Scientist: The starting design is a nanobody against a YlxR domain-containing protein from Arcanobacterium.

Target: MNMAGFRDRIMVRTCIGCRDKACRNELLRVVACNDGTVYPDPQASMQGRGAWIHPCSKCVAQAVKTSQFARAFKRPIANTGAVVAYVSDFVRSAQLCANNPMKAGREPMGTR

Starting binder: EVQLVESGGGLVQPGGSLRLSCAASGRTFSVVRMGWYRQAPGKGRELVAGITLLEGTTGYADSVKGRFTISRDNAKNTLYLQMNSLRPEDTAVYYCAFFKLLLSGGSFGAKQYWGQGTLVTVSS

How does it sit?

Colleague: All structures and binding effects here are computed by a model, not measured. Numbering is sequential along each chain, without an antibody scheme.

In the binder's CDR1, R27 hydrogen-bonds to the backbone of target R24, L27 and P42, while F29 nestles among target L27, L28, P42 and P55. CDR3 lays L101, L103 and F108 along the target helix bearing Y86, F90 and A94. In CDR2, T52 rests against target A98 and P101.

Scientist: Is the variant with T28Y and T52F predicted to be the better binder?

Colleague: No, it is predicted to be worse. Binder T28 originally grazes target N25, and T52 meets target A98 and P101. Both become bulky aromatics, but the variant cannot be placed reliably, so neither mutation can be singled out.

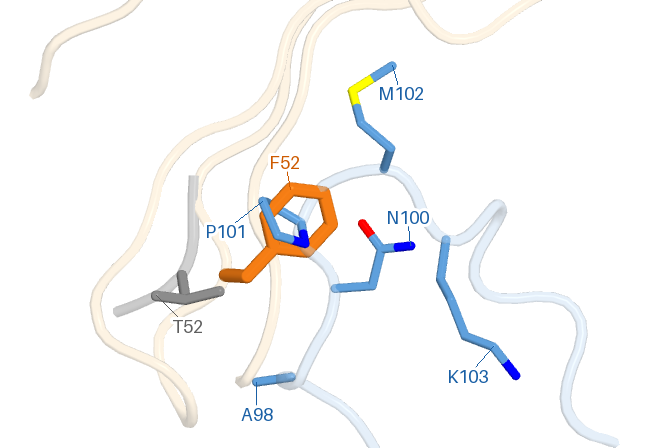
T52F laid onto the earlier pose near target A98 and P101, with the old side chain gray, the new one orange and target residues blue. These views use one predicted model apiece and draw its polar contacts as dashes; the text counts only contacts that most of the models share.

Scientist: Does T52N strengthen or weaken binding?

Colleague: It is predicted to strengthen it, so this becomes the parent for further mutations. The asparagine only brushes target A98, giving up threonine's packing. The binder shifts, bringing its R27 against target Q43 and A44, though other contacts disappear. The local contacts alone don't explain the gain.

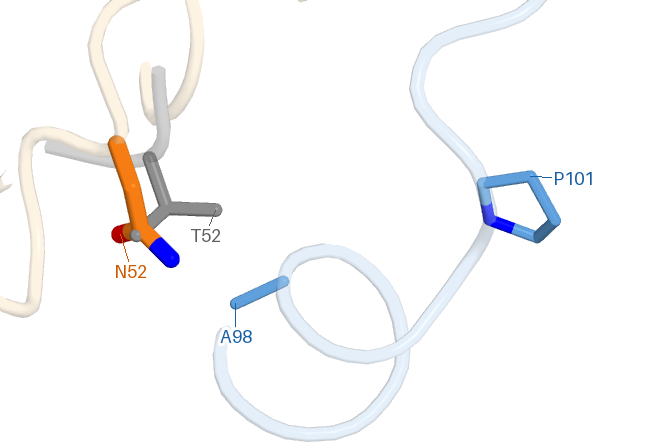
T52N beside target A98 and P101.

Scientist: How do F29S and G109D together affect recognition?

Colleague: Predicted recognition suffers badly, and no dependable pose emerges. Serine removes a ring lodged among target leucines and prolines, while aspartate adds charge at a CDR3 position with no stable contact. Lost hydrophobic packing is a plausible cause, but the mutations aren't separated.

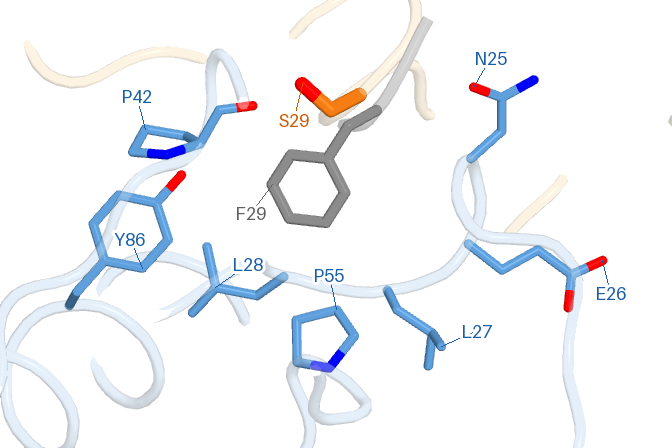
F29S laid onto the earlier pose, near target L27, L28, P42 and P55.

Scientist: Does T28Y alone weaken or strengthen the grip?

Colleague: It greatly weakens the predicted grip. Threonine only skims target N25, yet with tyrosine the binder has no reliable placement. Perhaps a large ring cannot fit here without disturbing the neighbouring binder F29.

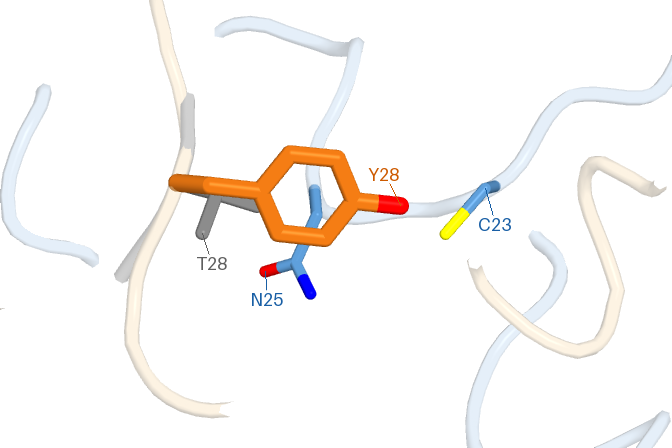
T28Y near target C23 and N25.

Scientist: Summarise the binding consequence of L54I with A110W.

Colleague: Enhanced binding is predicted, and both mutations carry forward. In CDR2, I54 keeps leucine's contact with target A94 and adds A98, small residues that suit a branched hydrophobic partner. In CDR3, A110 grazes target C97, whereas W110 has no consistent contact. Neither mutation can take sole credit.

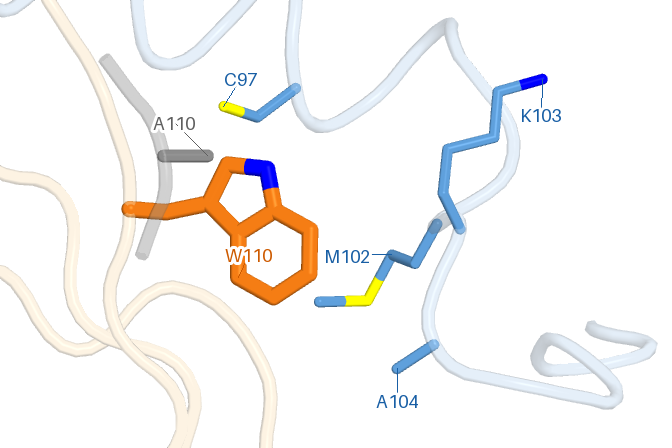
A110W near target C97, M102, K103 and A104.

Scientist: Is the variant with F99K and L103Y the better binder?

Colleague: Yes, it is predicted to be better and becomes the parent. Binder F99 hardly reaches target M102, but lysine lies against target C97 and hydrogen-bonds to its backbone, as a long chain with a polar tip can. Binder Y103 retains only Y86 of leucine's target partners Y86, D89 and F90. The pose shifts, and binder N52 now bonds to the backbone of target A98. The gain belongs to the pair.

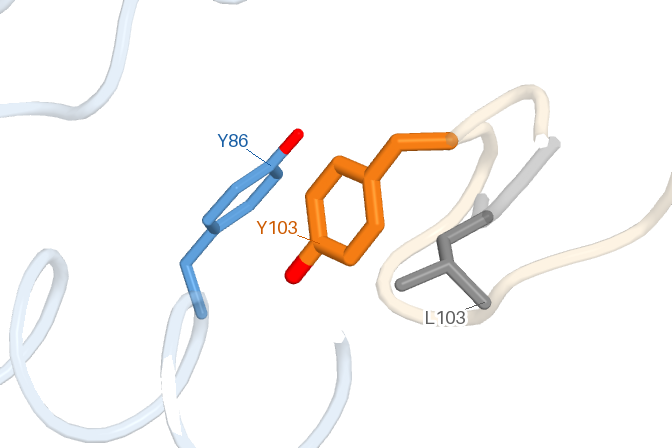
L103Y beside target Y86, with the old binder laid onto the new pose.

Scientist: Is L101Y expected to strengthen or weaken binding?

Colleague: It is expected to weaken it sharply. Leucine fits against target F90, S93, A94 and C97 on one helix face. Tyrosine yields no trustworthy pose, suggesting that its longer, rigid side chain doesn't fit.

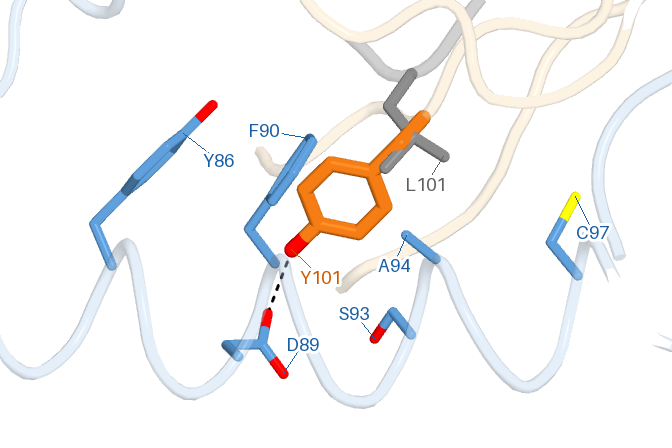
L101Y against target F90, S93, A94 and C97.

Scientist: What do F29Y and N52E do to recognition?

Colleague: Modelled recognition suffers greatly, with no convincing placement. One mutation adds a hydroxyl to a ring in a largely hydrophobic patch. The other swaps the amide bonded to target A98 for a carboxylate, which cannot donate a hydrogen bond. Either could be responsible.

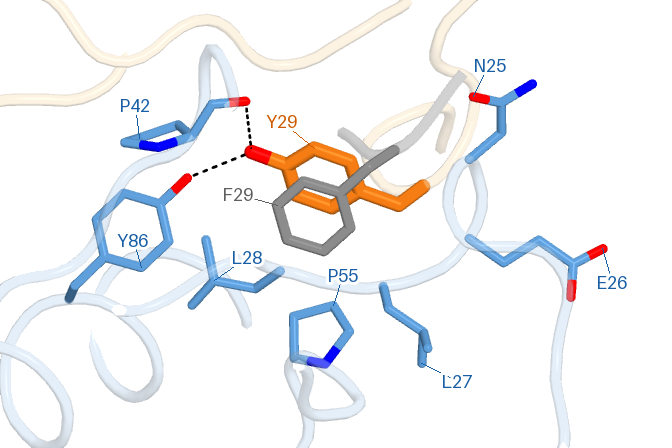
F29Y among target L27, L28, P42 and P55.

Scientist: Does N52R tighten or loosen the grip?

Colleague: It loosens the predicted grip considerably. Arginine loses the backbone bond to target A98 and merely brushes A98, N100 and M102. The binder shifts, and its I54 also leaves target A98. The long side chain probably cannot settle this close to the helix.

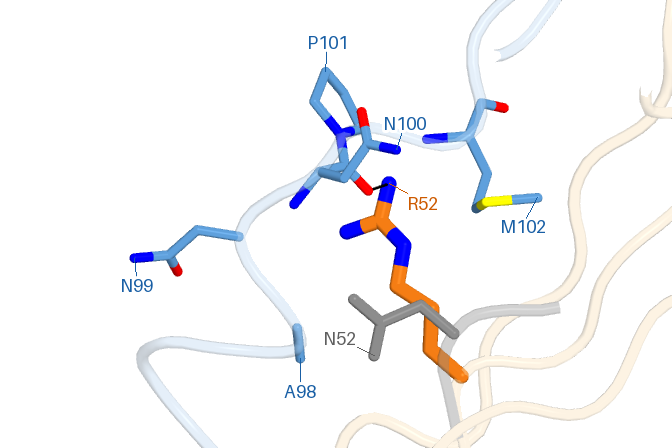
N52R near target A98, N100 and M102.

Scientist: What is the binding consequence of G50A?

Colleague: Predicted binding is essentially unaltered, so the parent stays. Glycine and alanine both lightly touch target N100 and M102, and the extra methyl seems tolerated without adding useful packing.

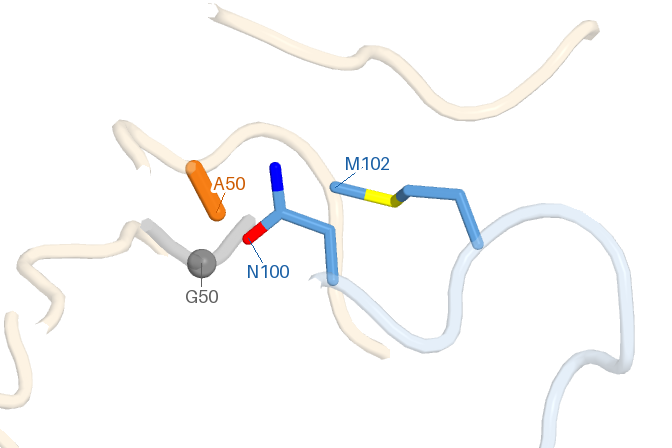
G50A near target N100 and M102.

Scientist: Does L101A make a better binder?

Colleague: No, it is predicted to be far worse. Leucine's contacts span target F90 to C97, while alanine leaves the pose uncertain. Taken with the tyrosine variant, this suggests a site needing a medium-sized hydrophobic side chain.

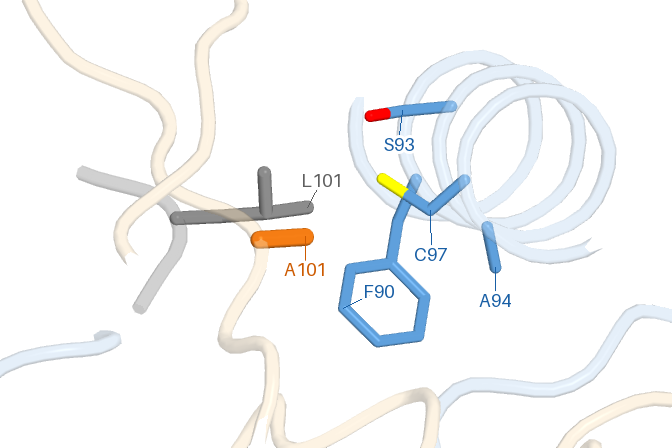
L101A facing target F90, S93, A94 and C97.

Scientist: Does R27Y strengthen or weaken binding?

Colleague: It is predicted to weaken it. Tyrosine spreads across target R24, N25, P42, Q43, A44 and W52 and keeps the backbone bond to L27, but loses arginine's bonds to R24 and P42. Broader packing apparently doesn't replace those polar links.

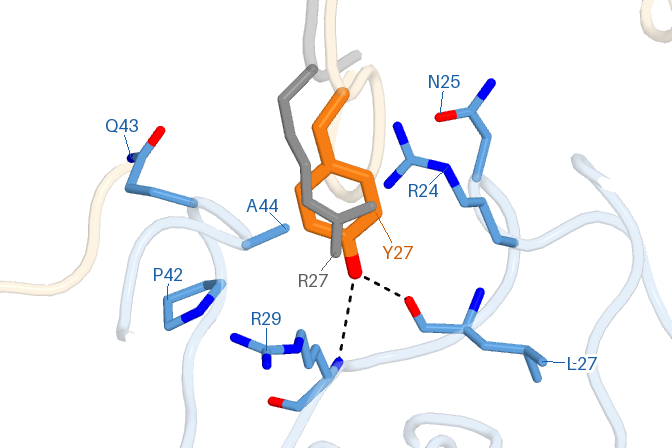
R27Y among target R24, L27, P42 and Q43.

Scientist: How does K99G affect recognition?

Colleague: Predicted recognition suffers. Glycine loses both the packing and the backbone bond at target C97. The pose shifts, and binder V32 leaves target A94. This supports a useful role for lysine's reach and polar tip.

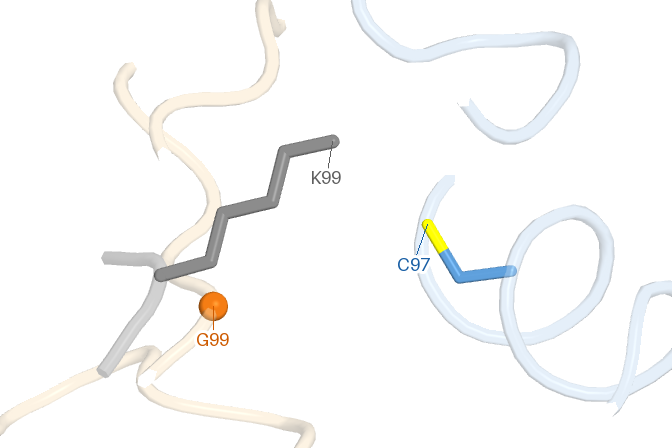
K99G beside target C97.

Scientist: Do F29S and N52R together weaken or strengthen the grip?

Colleague: They weaken the modelled grip severely, leaving no credible pose. The variant gives up both the ring against target L28 and P42 and the amide bonded to target A98. N52R is very costly alone, so the share due to F29S is unknown.

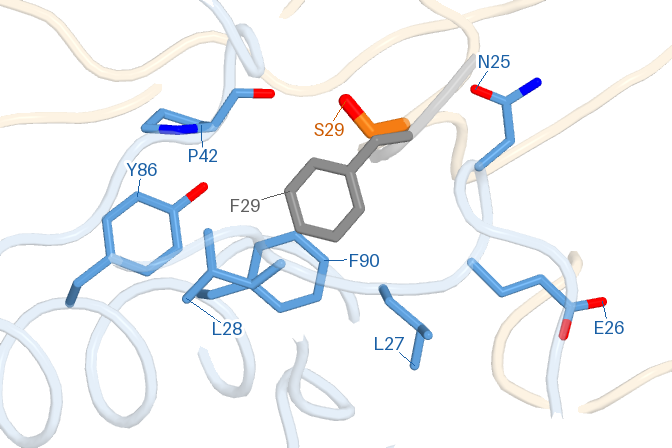
F29S laid onto the earlier pose, near target L27, L28, P42 and F90.

Scientist: Summarise what V32I does to binding.

Colleague: Computed binding stays about the same, and the parent keeps valine. Both side chains lie against target A94, C97 and A98. The pose shifts and some hydrogen bonds are exchanged elsewhere, with no evident net benefit.

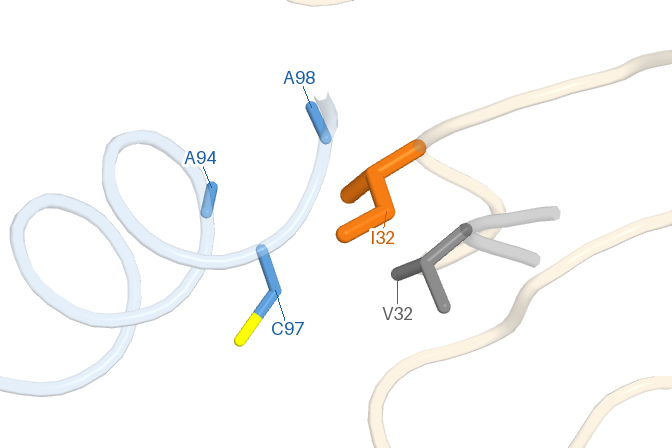
V32I against target A94, C97 and A98.

Scientist: Is the N52I variant the better binder?

Colleague: No, it is predicted to be worse. Isoleucine still touches target A98, but its side chain cannot hydrogen-bond, and binder L101 loses target C97. A compact amide seems to offer more here than similar nonpolar bulk.

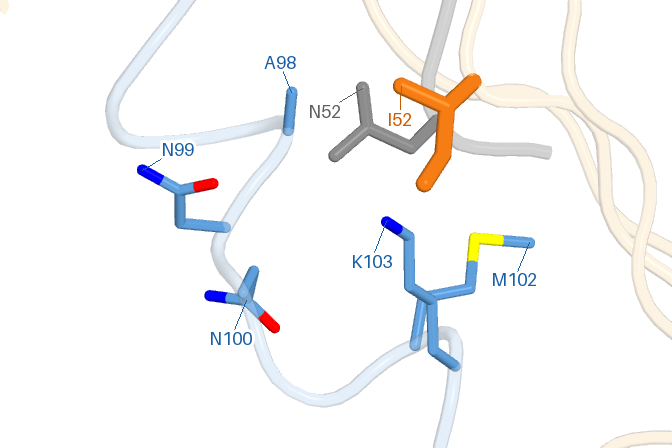
N52I near target A98, N99 and N100.

Scientist: Is R27N predicted to strengthen or weaken binding?

Colleague: It is predicted to strengthen it, making this the parent. Asparagine keeps the backbone bond to target P42 and adds a bond to Q43, while giving up those to R24 and L27. It also removes a positive charge near target R24, which may relieve repulsion. In the binder's framework, N74 gains bonds to target N25 and E26, and A75 forms a backbone bond with target I10.

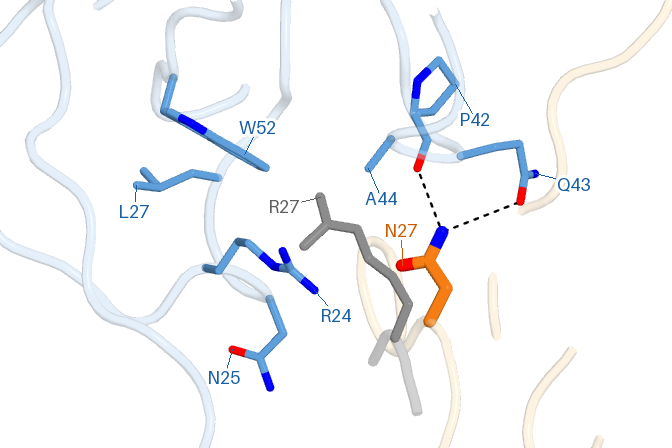
R27N near target R24, L27, P42 and Q43.

Scientist: What happens to recognition with V32Y and K99M?

Colleague: Predicted recognition falls steeply. Of valine's target partners A94, C97 and A98, tyrosine keeps only C97. Methionine finds no lasting contact, whereas this parent's lysine bonds to target C97 and forms a salt bridge with target E107. Binder N52 also loses target A98. Both mutations may contribute.

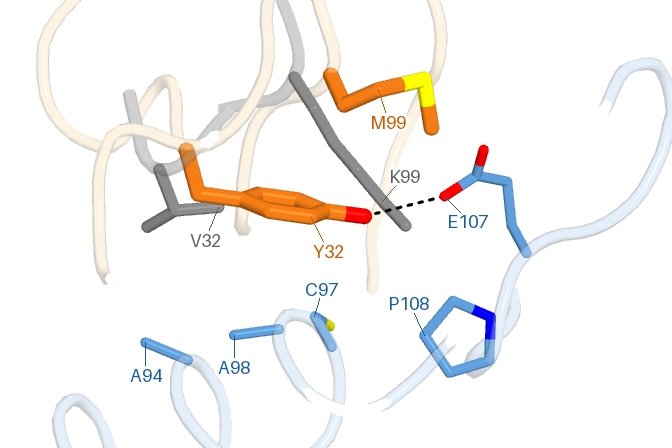
V32Y and K99M near target A94, C97, A98 and E107.

Scientist: Does N27T weaken or strengthen the grip?

Colleague: It greatly weakens the expected grip. The bonds to target P42 and Q43 vanish and the pose shifts, perhaps because threonine's hydroxyl has too little reach. Arginine and asparagine both bond to the backbone of target P42, while the less favored tyrosine and threonine don't.

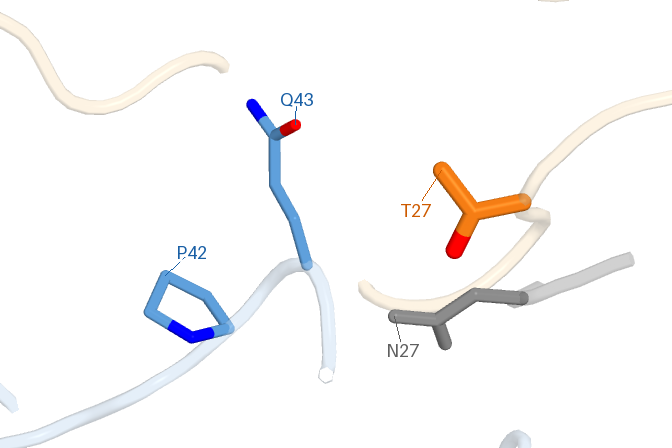
N27T beside target P42 and Q43.

Scientist: Which design is best overall?

Colleague: The one carrying R27N, T52N, L54I, F99K, L103Y and A110W. It is predicted to bind far better than the start, with a confidently modelled interface.

Final binder: EVQLVESGGGLVQPGGSLRLSCAASGNTFSVVRMGWYRQAPGKGRELVAGINLIEGTTGYADSVKGRFTISRDNAKNTLYLQMNSLRPEDTAVYYCAFKKLLYSGGSFGWKQYWGQGTLVTVSS

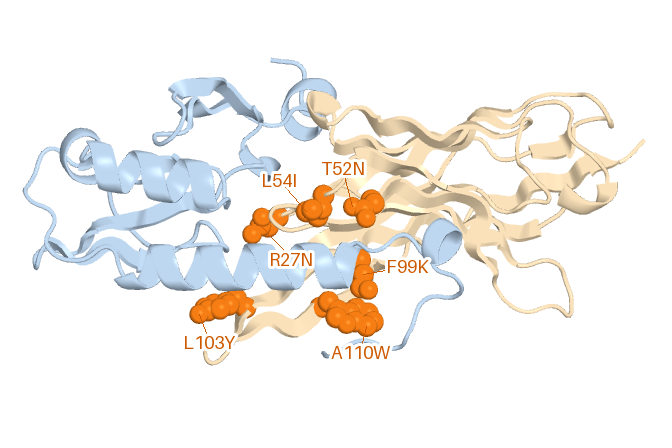
The whole final complex, with the target pale blue, the binder pale orange and side chains that differ from the start as orange spheres.

Scientist: What does this target want from a binder?

Colleague: The predictions favor closely fitted hydrophobic contacts, flanked by hydrogen bonds to the target backbone. Binder L101 supplies a medium-sized nonpolar side chain against the target helix from F90 to C97. Binder F29 fills the patch around target L27, L28, P42 and P55, and looks worth keeping, though it is only ever changed alongside another residue.

For polar contacts, they favor asparagine at binder 27 for target P42 and Q43, asparagine at binder 52 for target A98, and lysine at binder 99 for target C97 and E107. Binder I54, Y103 and W110 add packing in the final model, but their individual value is unresolved.

They disfavor a much larger or smaller residue at binder 101, tyrosine at 28, and replacements that forfeit the hydrogen bonds at 27, 52 or 99. An extra methyl at binder 32 or 50 is tolerated but brings no predicted gain.